# Side-chain swaps in a minibinder against a YdbS-like PH domain-containing protein

The target was a YdbS-like PH domain-containing protein.

Target sequence: MLNENVLWEGKPFNYGIPSFTRYQITERRVIVEKGIFTKRREEIQLYRIRDITLKRNLLERILKFGDITIYSTDTTTPTYMLRNIRDSINVTDLLGQAAENARVKNRAQELTEIQVQ

Starting binder sequence: QISLGKLVIYLLILIHRILKDYDDDDDDPGATETITRRFLEDDNGRSYVRYTYTYRNRRGKVRTYTLDVRRRQ

Here is the predicted structure of the unmutated complex.
Amino acid sequence: MLNENVLWEGKPFNYGIPSFTRYQITERRVIVEKGIFTKRREEIQLYRIRDITLKRNLLERILKFGDITIYSTDTTTPTYMLRNIRDSINVTDLLGQAAENARVKNRAQELTEIQVQ
Amino acid sequence: QISLGKLVIYLLILIHRILKDYDDDDDDPGATETITRRFLEDDNGRSYVRYTYTYRNRRGKVRTYTLDVRRRQ
Repeated sequence: MLNENVLWEGKPFNYGIPSFTRYQITERRVIVEKGIFTKRREEIQLYRIRDITLKRNLLERILKFGDITIYSTDTTTPTYMLRNIRDSINVTDLLGQAAENARVKNRAQELTEIQVQ
Repeated sequence: QISLGKLVIYLLILIHRILKDYDDDDDDPGATETITRRFLEDDNGRSYVRYTYTYRNRRGKVRTYTLDVRRRQ
């Protein structure tokens, strides 16, 4: 169980078929869980995110779906796509705000460490 | 509640819609839009966010609009 506040949780829309992929956005990270028999868990630290890109065609725009691609400095997951996200503008903005907040918090932590020296 | 980031996104979409009408462009059902939020630092180490809106149709026409947002407090 996470001891972080979950800001958003969702699954990619799979045209009515249940998806075995789950996305979570917390105050500190994006969490991706995949799989049926062997679960895989990938985490992207928000403070390491460099770019957030939303892409939609006309149909996806009307249906309010979109693909959100995250570019980060994390060596294990430098690029990851959140596929077929409902409410895509709202989710993109929530992620962007969370990433900005995490970058500010990370900067404050660095300043505290300097003062201790 | 309306965040600054969502306001910028909708502003860029609105600007595109206005300019598309003036250019007499028809809608292309295969066209795509891309909205990018990039976290940057200027030469003085101050943080800002660059929002880029890109429209691309299937015929290769591309329009790009960019807005840089800085915190001022």

All structures and effects on binding were inferred from computational predictions rather than measured.

## 1. Ile9Ser/Arg37Pro

The Ile9Ser/Arg37Pro candidate was predicted to bind far less tightly than the starting binder. Binder Ile9 had rested against target Ile89, while binder Arg37 had paired its backbone with target Ile52 and formed a salt bridge to target Asp93. No reliable complex emerged. Proline lacks an amide hydrogen and may have disrupted the strand pairing, although neither swap was tested alone.

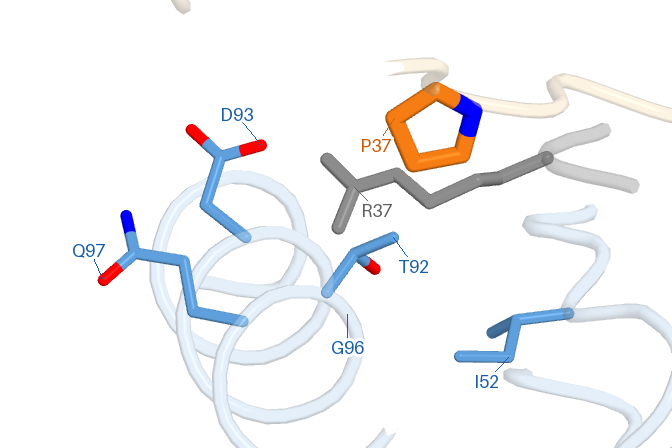
Arg37Pro near target Ile52 and Asp93, with the old side chain gray, the new one orange and target residues blue. Dashes in these pictures mark polar contacts in a single prediction; only those that persist from model to model count as bonds in the text.

## 2. Lys6Arg/Ala31Phe/Arg71Tyr

The modelled interface was less stable after Lys6Arg/Ala31Phe/Arg71Tyr. Binder position 6 lost its hydrogen bond to target Asn90, and position 71 exchanged a salt bridge with target Glu100 for a hydrogen bond. These losses may have outweighed the new packing of binder Phe31 against target Leu58 and Arg61.

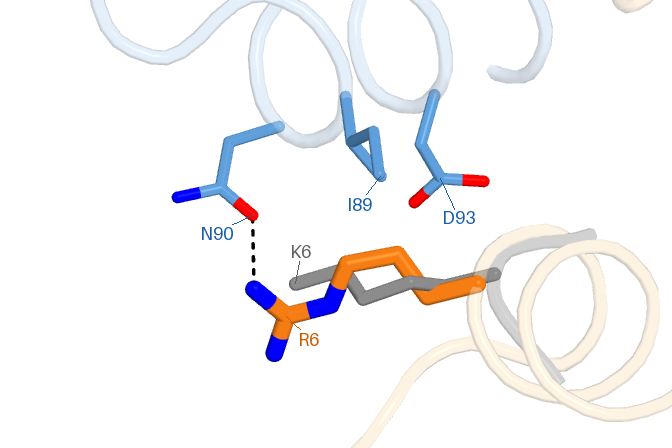
Lys6Arg beside target Ile89, Asn90 and Asp93.

## 3. Ser3Lys/Lys6Tyr/Thr32Gln

Judged against the starting design, Ser3Lys/Lys6Tyr/Thr32Gln diminished predicted binding. Binder position 3 gave up hydrogen bonds to target Asp93 and Gln97, and position 6 lay against target Asn90 without bonding to it. Binder Gln32 only grazed target Lys55 and Asn57, where threonine had packed. Any of these losses could have contributed.

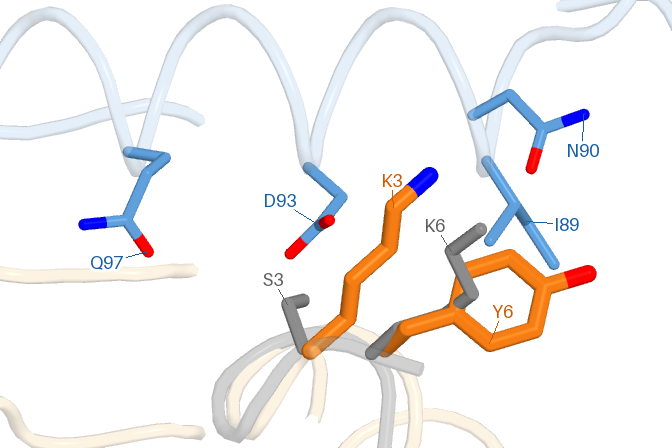
Lys6Tyr and Ser3Lys with target Asn90, Asp93 and Gln97.

## 4. Thr36Met/Arg71Lys

Thr36Met/Arg71Lys appeared to leave predicted binding about the same and was not kept. Binder Lys71 preserved the salt bridge to target Glu100, suggesting that either positive side chain could serve. Binder Met36 lost threonine's hydrogen bond to target Thr53, a cost perhaps offset as binder Arg17 no longer sat close to the like-charged target Arg61.

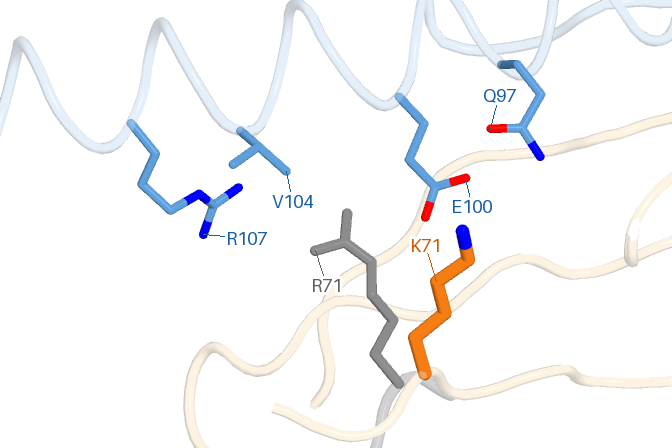
Arg71Lys near target Glu100 and Val104.

## 5. Ala31Lys/Glu33Asp/Phe39Asn

Introduced into the binder, Ala31Lys/Glu33Asp/Phe39Asn was a large setback for predicted binding. Binder positions 31 and 33 had paired with the backbone of target Leu58 and Arg56, and binder Phe39 had nestled among target Ile49, Arg50, Ile52, Ala99, Glu100 and Arg103. Small, polar asparagine would probably fill that pocket poorly, but the candidate could not be placed with confidence.

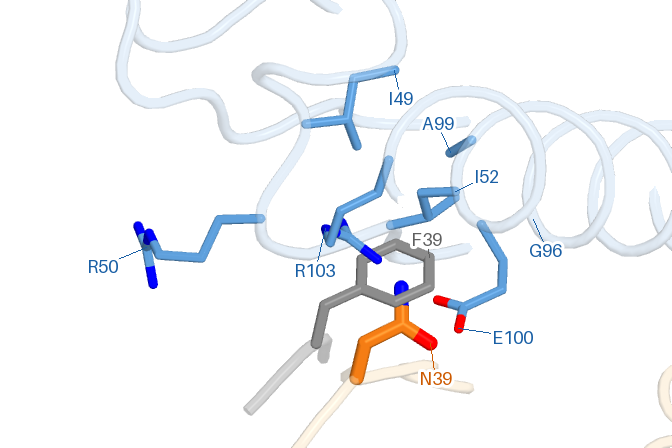
Phe39Asn among target Ile49, Ile52, Ala99 and Arg103.

## 6. Glu33Phe/Arg37Glu/Arg38Glu

The Glu33Phe/Arg37Glu/Arg38Glu candidate was expected to bind much more weakly than the best design so far. The original residues had formed salt bridges with target Arg56, Asp93 and Asp51, respectively. Removing one charge and reversing two probably spoiled this complementarity, and no dependable binding mode was found.

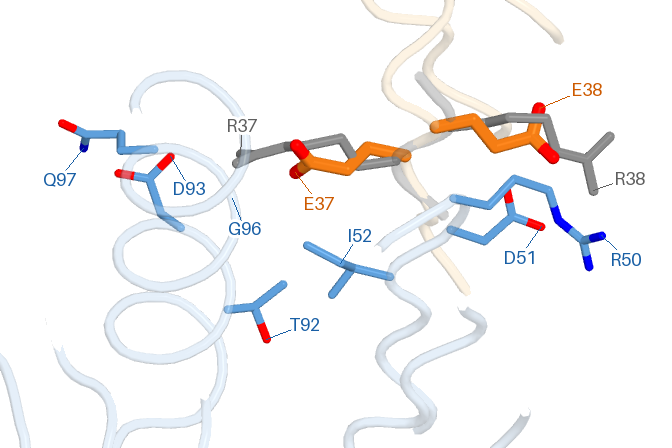
Arg37Glu and Arg38Glu, laid onto the earlier design's pose, near target Asp51 and Asp93.

## 7. Arg38Val/Phe39Gly

After Arg38Val/Phe39Gly, the computed interface was far less stable. The swaps removed the charge facing target Asp51 and the ring lodged between the target's strand and helix, leaving the binder's placement uncertain. Flexible glycine may also have loosened the binder's own strand.

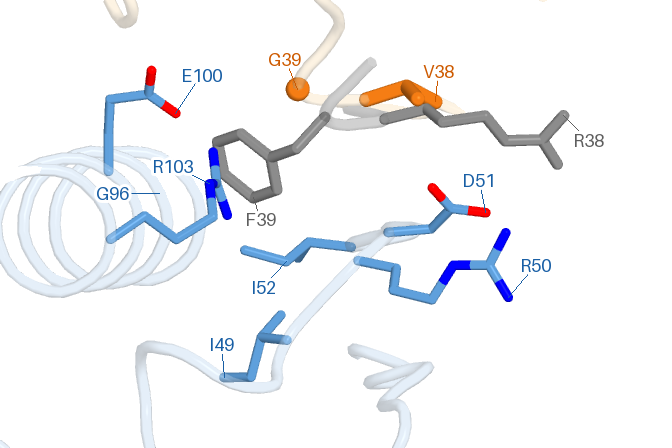
Phe39Gly and Arg38Val with target Arg50, Asp51 and Ile52.

## 8. Ala31Val/Ser47Trp/Arg71Trp

Compared with the best design so far, Ala31Val/Ser47Trp/Arg71Trp reduced predicted binding. Binder Val31 kept the backbone bond to target Leu58, and binder Trp47 leaned on target Arg103 and Arg107, where serine had made little contact. Binder Trp71 still touched target Glu100 but could not form a salt bridge. As in candidate 2, added aromatic packing seemed not to repay the lost charge pair.

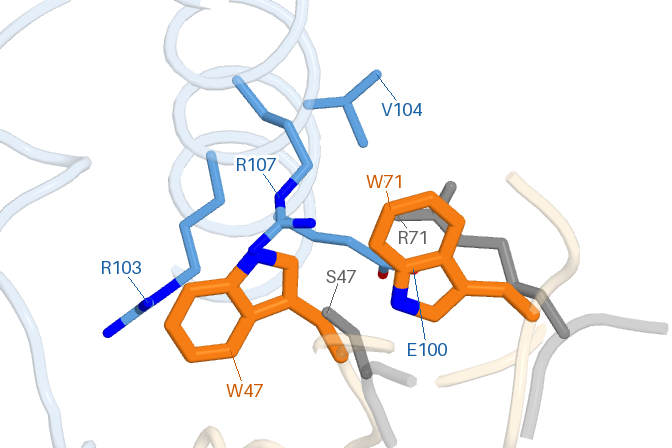
Arg71Trp and Ser47Trp beside target Glu100, Arg103 and Arg107.

## 9. Lys6Glu/Arg37Tyr

Lys6Glu/Arg37Tyr appeared to impair modelled binding severely. Binder Glu6 lost the hydrogen bond to target Asn90 and brought a negative charge close to target Asp93. Binder Tyr37 replaced arginine's salt bridge to that aspartate with a hydrogen bond and lay along target Thr92, Asp93 and Gly96. Charge repulsion was a plausible cause, though this pair could not separate the two effects.

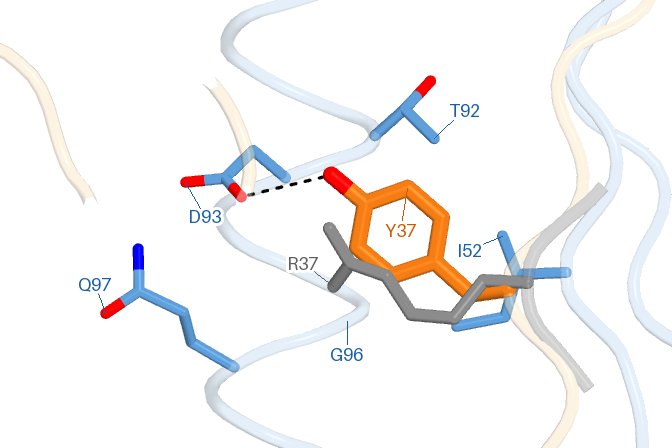
Arg37Tyr near target Thr92, Asp93 and Gly96.

## 10. Glu33His/Thr36Tyr

Glu33His/Thr36Tyr was a major setback for computed binding. Histidine, being mostly neutral, was unlikely to sustain the salt bridge to target Arg56, and tyrosine put a bulky ring where threonine had bonded to target Thr53. No trustworthy structure was available to check either explanation.

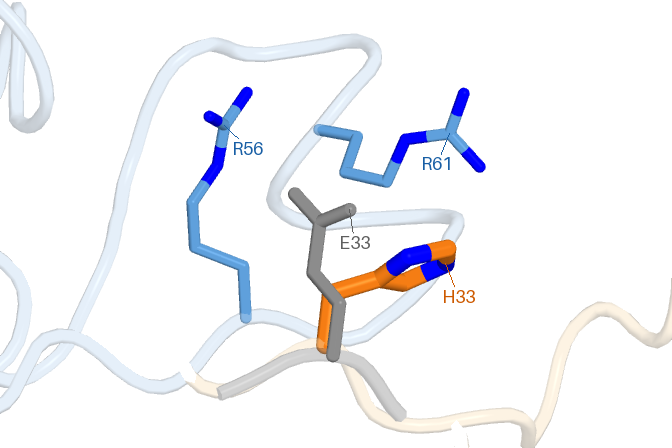
Glu33His with target Arg56 and Arg61.

## 11. Ala31Ser/Glu33Asp

The Ala31Ser/Glu33Asp candidate was predicted to bind more tightly and became the best design so far. Both positions kept their backbone bonds, and the hydroxyl of binder Ser31 added a hydrogen bond to target Arg61. The shorter binder Asp33 retained the salt bridge to target Arg56 while packing against target Arg61. Small polar side chains thus seemed to suit this basic patch, even though binder Ile9 lost its packing against target Ile89. Both swaps were carried forward.

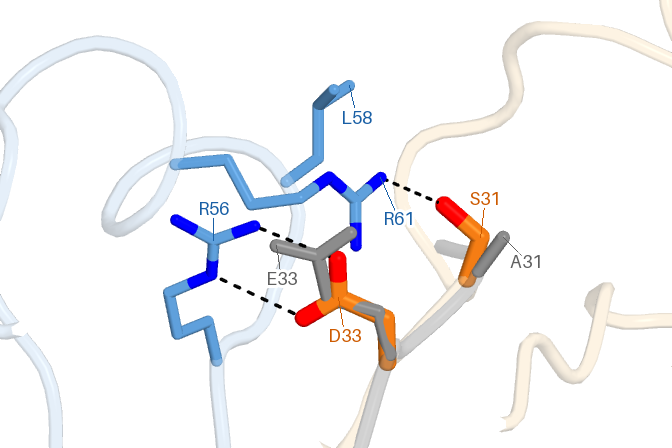
Glu33Asp and Ala31Ser beside target Arg56, Leu58 and Arg61.

## 12. Arg37Lys/Arg71Ile

With Arg37Lys/Arg71Ile, the modelled interface was far less stable than that of candidate 11. Binder Lys37 paired with target Glu100 instead of target Asp93, while binder Ile71 could only pack against that glutamate. Two salt bridges to the target helix became one, which may explain part of the decline. Binder Ser31 also lost its bond to target Arg61.

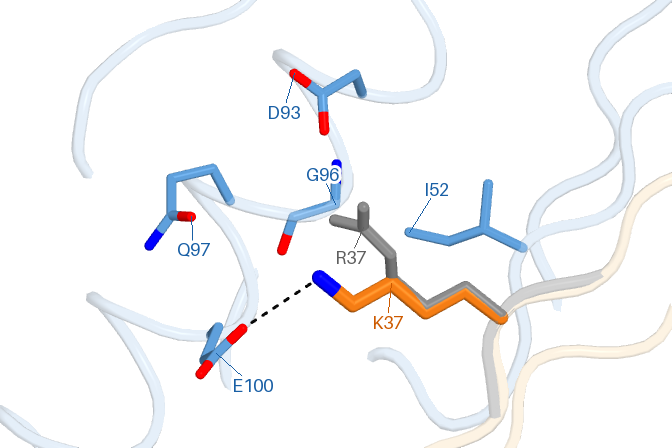
Arg37Lys with target Asp93, Gly96 and Glu100.

## 13. Arg38Asp/Phe39Ile

Judged against the best design so far, Arg38Asp/Phe39Ile greatly diminished predicted binding. No convincing complex formed. Aspartate would be expected to repel target Asp51, formerly arginine's partner, and branched isoleucine may have been a poor substitute for a broad, flat ring.

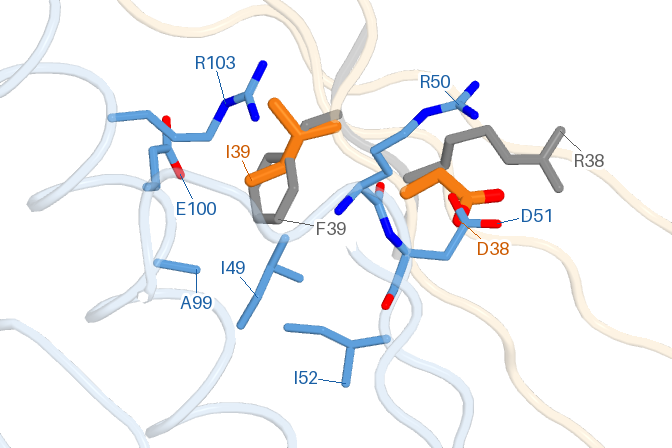
Phe39Ile and Arg38Asp, laid onto the earlier design's pose, near target Asp51, Ile52 and Ala99.

## 14. Thr36Val/Phe39Val

Thr36Val/Phe39Val appeared to weaken computed binding sharply, leaving the binder's position unresolved. The first swap removed the hydroxyl that had bonded to target Thr53, and the second shrank the side chain in the pocket beside target Ile52. Because candidate 4 had tolerated losing that hydrogen bond, the missing ring was the likelier cause.

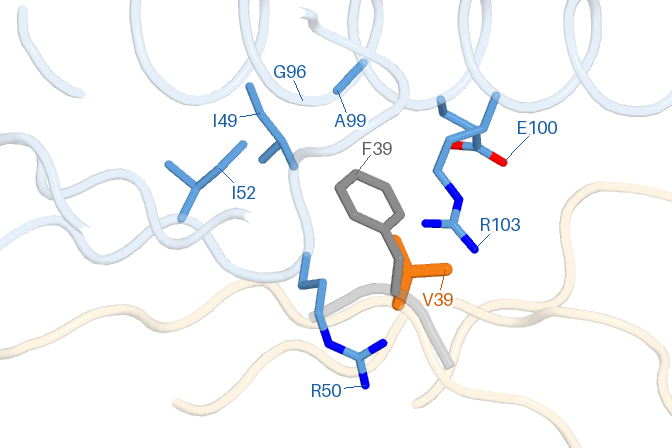
Phe39Val among target Ile49, Ile52, Ala99 and Arg103.

## 15. Tyr10Val/Asp33Gln/Thr34Trp

Introduced into candidate 11, Tyr10Val/Asp33Gln/Thr34Trp set predicted binding far back. Binder Val10 lost tyrosine's contact with target Ile89, and binder Gln33 offered target Arg56 a hydrogen bond in place of a salt bridge. Binder Trp34 met target Lys55 and Thr53, as threonine had, so its bulk seemed to offer little compensation.

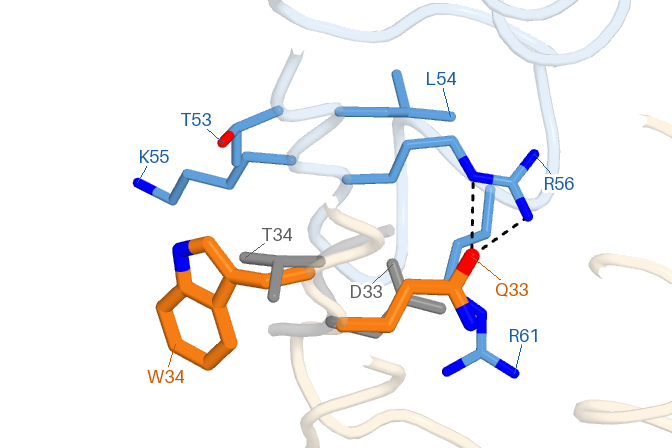
Asp33Gln and Thr34Trp beside target Thr53, Lys55, Arg56 and Arg61.

## 16. Ser3Leu/Thr34Trp

The Ser3Leu/Thr34Trp candidate was predicted to bind far less tightly than the best design so far. Binder Leu3 lost serine's hydrogen bonds to target Asp93 and Gln97, and binder Trp34 again found no new partner. As in candidate 15, binder Ser31 lost its bond to target Arg61, although here binder Asp33 gained a salt bridge to that arginine. Either swap could have been responsible.

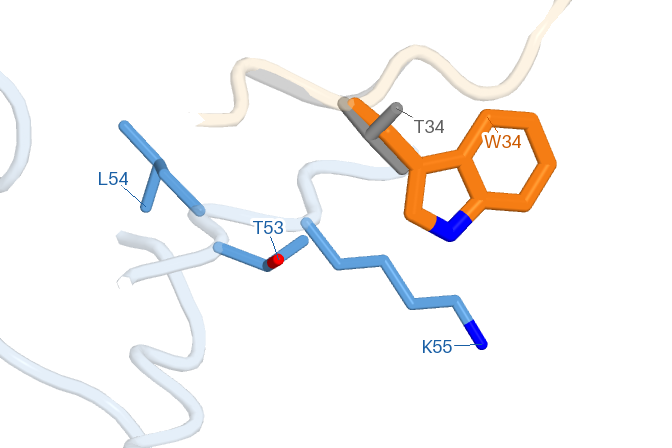
Thr34Trp with target Thr53, Leu54 and Lys55.

## 17. Ile13Met/Asp28Glu/Arg37Tyr

The modelled interface was more stable after Ile13Met/Asp28Glu/Arg37Tyr, and all three swaps were carried forward. Binder Met13 and Glu28, like their predecessors, scarcely reached the target. Binder Tyr37 kept the backbone pairing with target Ile52, traded the salt bridge to target Asp93 for a hydrogen bond, and spread over target Thr92, Asp93 and Gly96, where glycine leaves room for a ring. Binder Pro29 and Ile35 also gained packing against target Leu58 and Ile89, respectively.

No single swap could be credited. However, tyrosine had made the same contacts in candidate 9, which pointed to Lys6Glu as the likelier liability there.

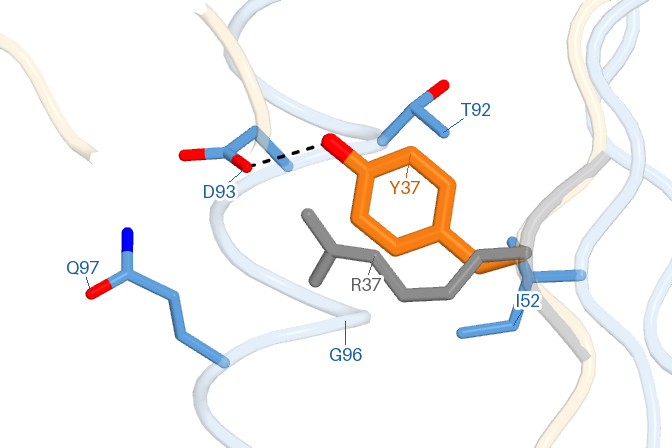
Arg37Tyr beside target Ile52, Thr92, Asp93 and Gly96.

## 18. Gly5Lys/Asp33Glu/Ile35Leu

Relative to candidate 17, Gly5Lys/Asp33Glu/Ile35Leu greatly reduced predicted binding. Binder Lys5 gained a salt bridge to target Glu100, and binder Glu33 kept the one to target Arg56. However, binder Leu35 and Tyr10 no longer packed against target Ile89, and binder Tyr37 lost its hydrogen bond to target Asp93. A poorer fit against the target helix was plausible, though the contacts did not fully explain so large a drop.

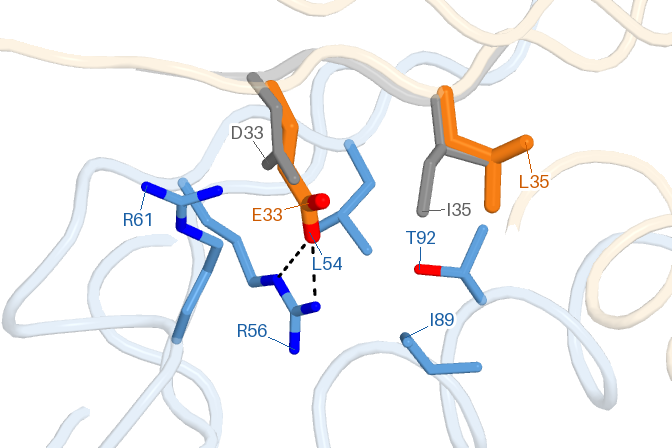
Asp33Glu and Ile35Leu with target Leu54, Arg56, Arg61 and Ile89.

## The final design and what the predictions favored

Candidate 17 was the best overall. It carried Ile13Met/Asp28Glu/Ala31Ser/Glu33Asp/Arg37Tyr and was predicted to bind far better than the start, with a confidently modelled interface.

Final binder sequence: QISLGKLVIYLLMLIHRILKDYDDDDDEPGSTDTITYRFLEDDNGRSYVRYTYTYRNRRGKVRTYTLDVRRRQ

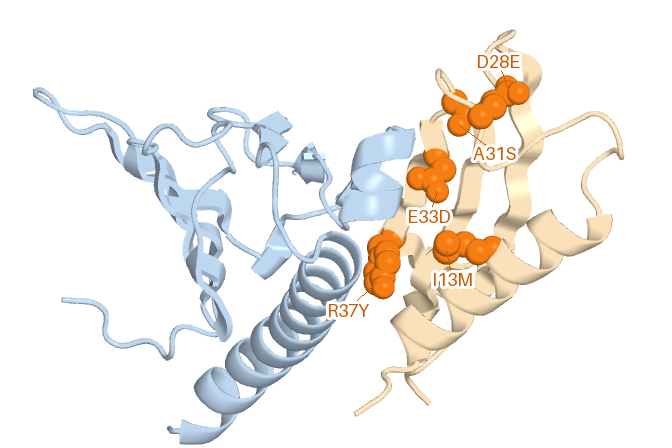
The final complex, with the target pale blue, the binder pale orange and side chains differing from the start as orange spheres.

The predictions favored a binder strand whose positions 33, 35, 37 and 39 paired with the backbone of target Arg56, Leu54, Ile52 and Arg50. The preferred side chains were a short acid at 33, accompanied by serine at 31, then isoleucine at 35, tyrosine or arginine at 37, arginine at 38 facing target Asp51, and phenylalanine in the pocket at 39. Around that strand, they favored binder Ser3 and Lys6 as hydrogen-bond partners for the target helix, binder Tyr10 against target Ile89, and a positive residue at 71 facing target Glu100.

Candidates fared worse when they replaced binder Phe39, removed the charge at 33 or 71, placed acids opposite target Asp51 or Asp93, or put proline at 37 or tryptophan at 34. Because swaps always came in groups, each of these preferences remained an inference.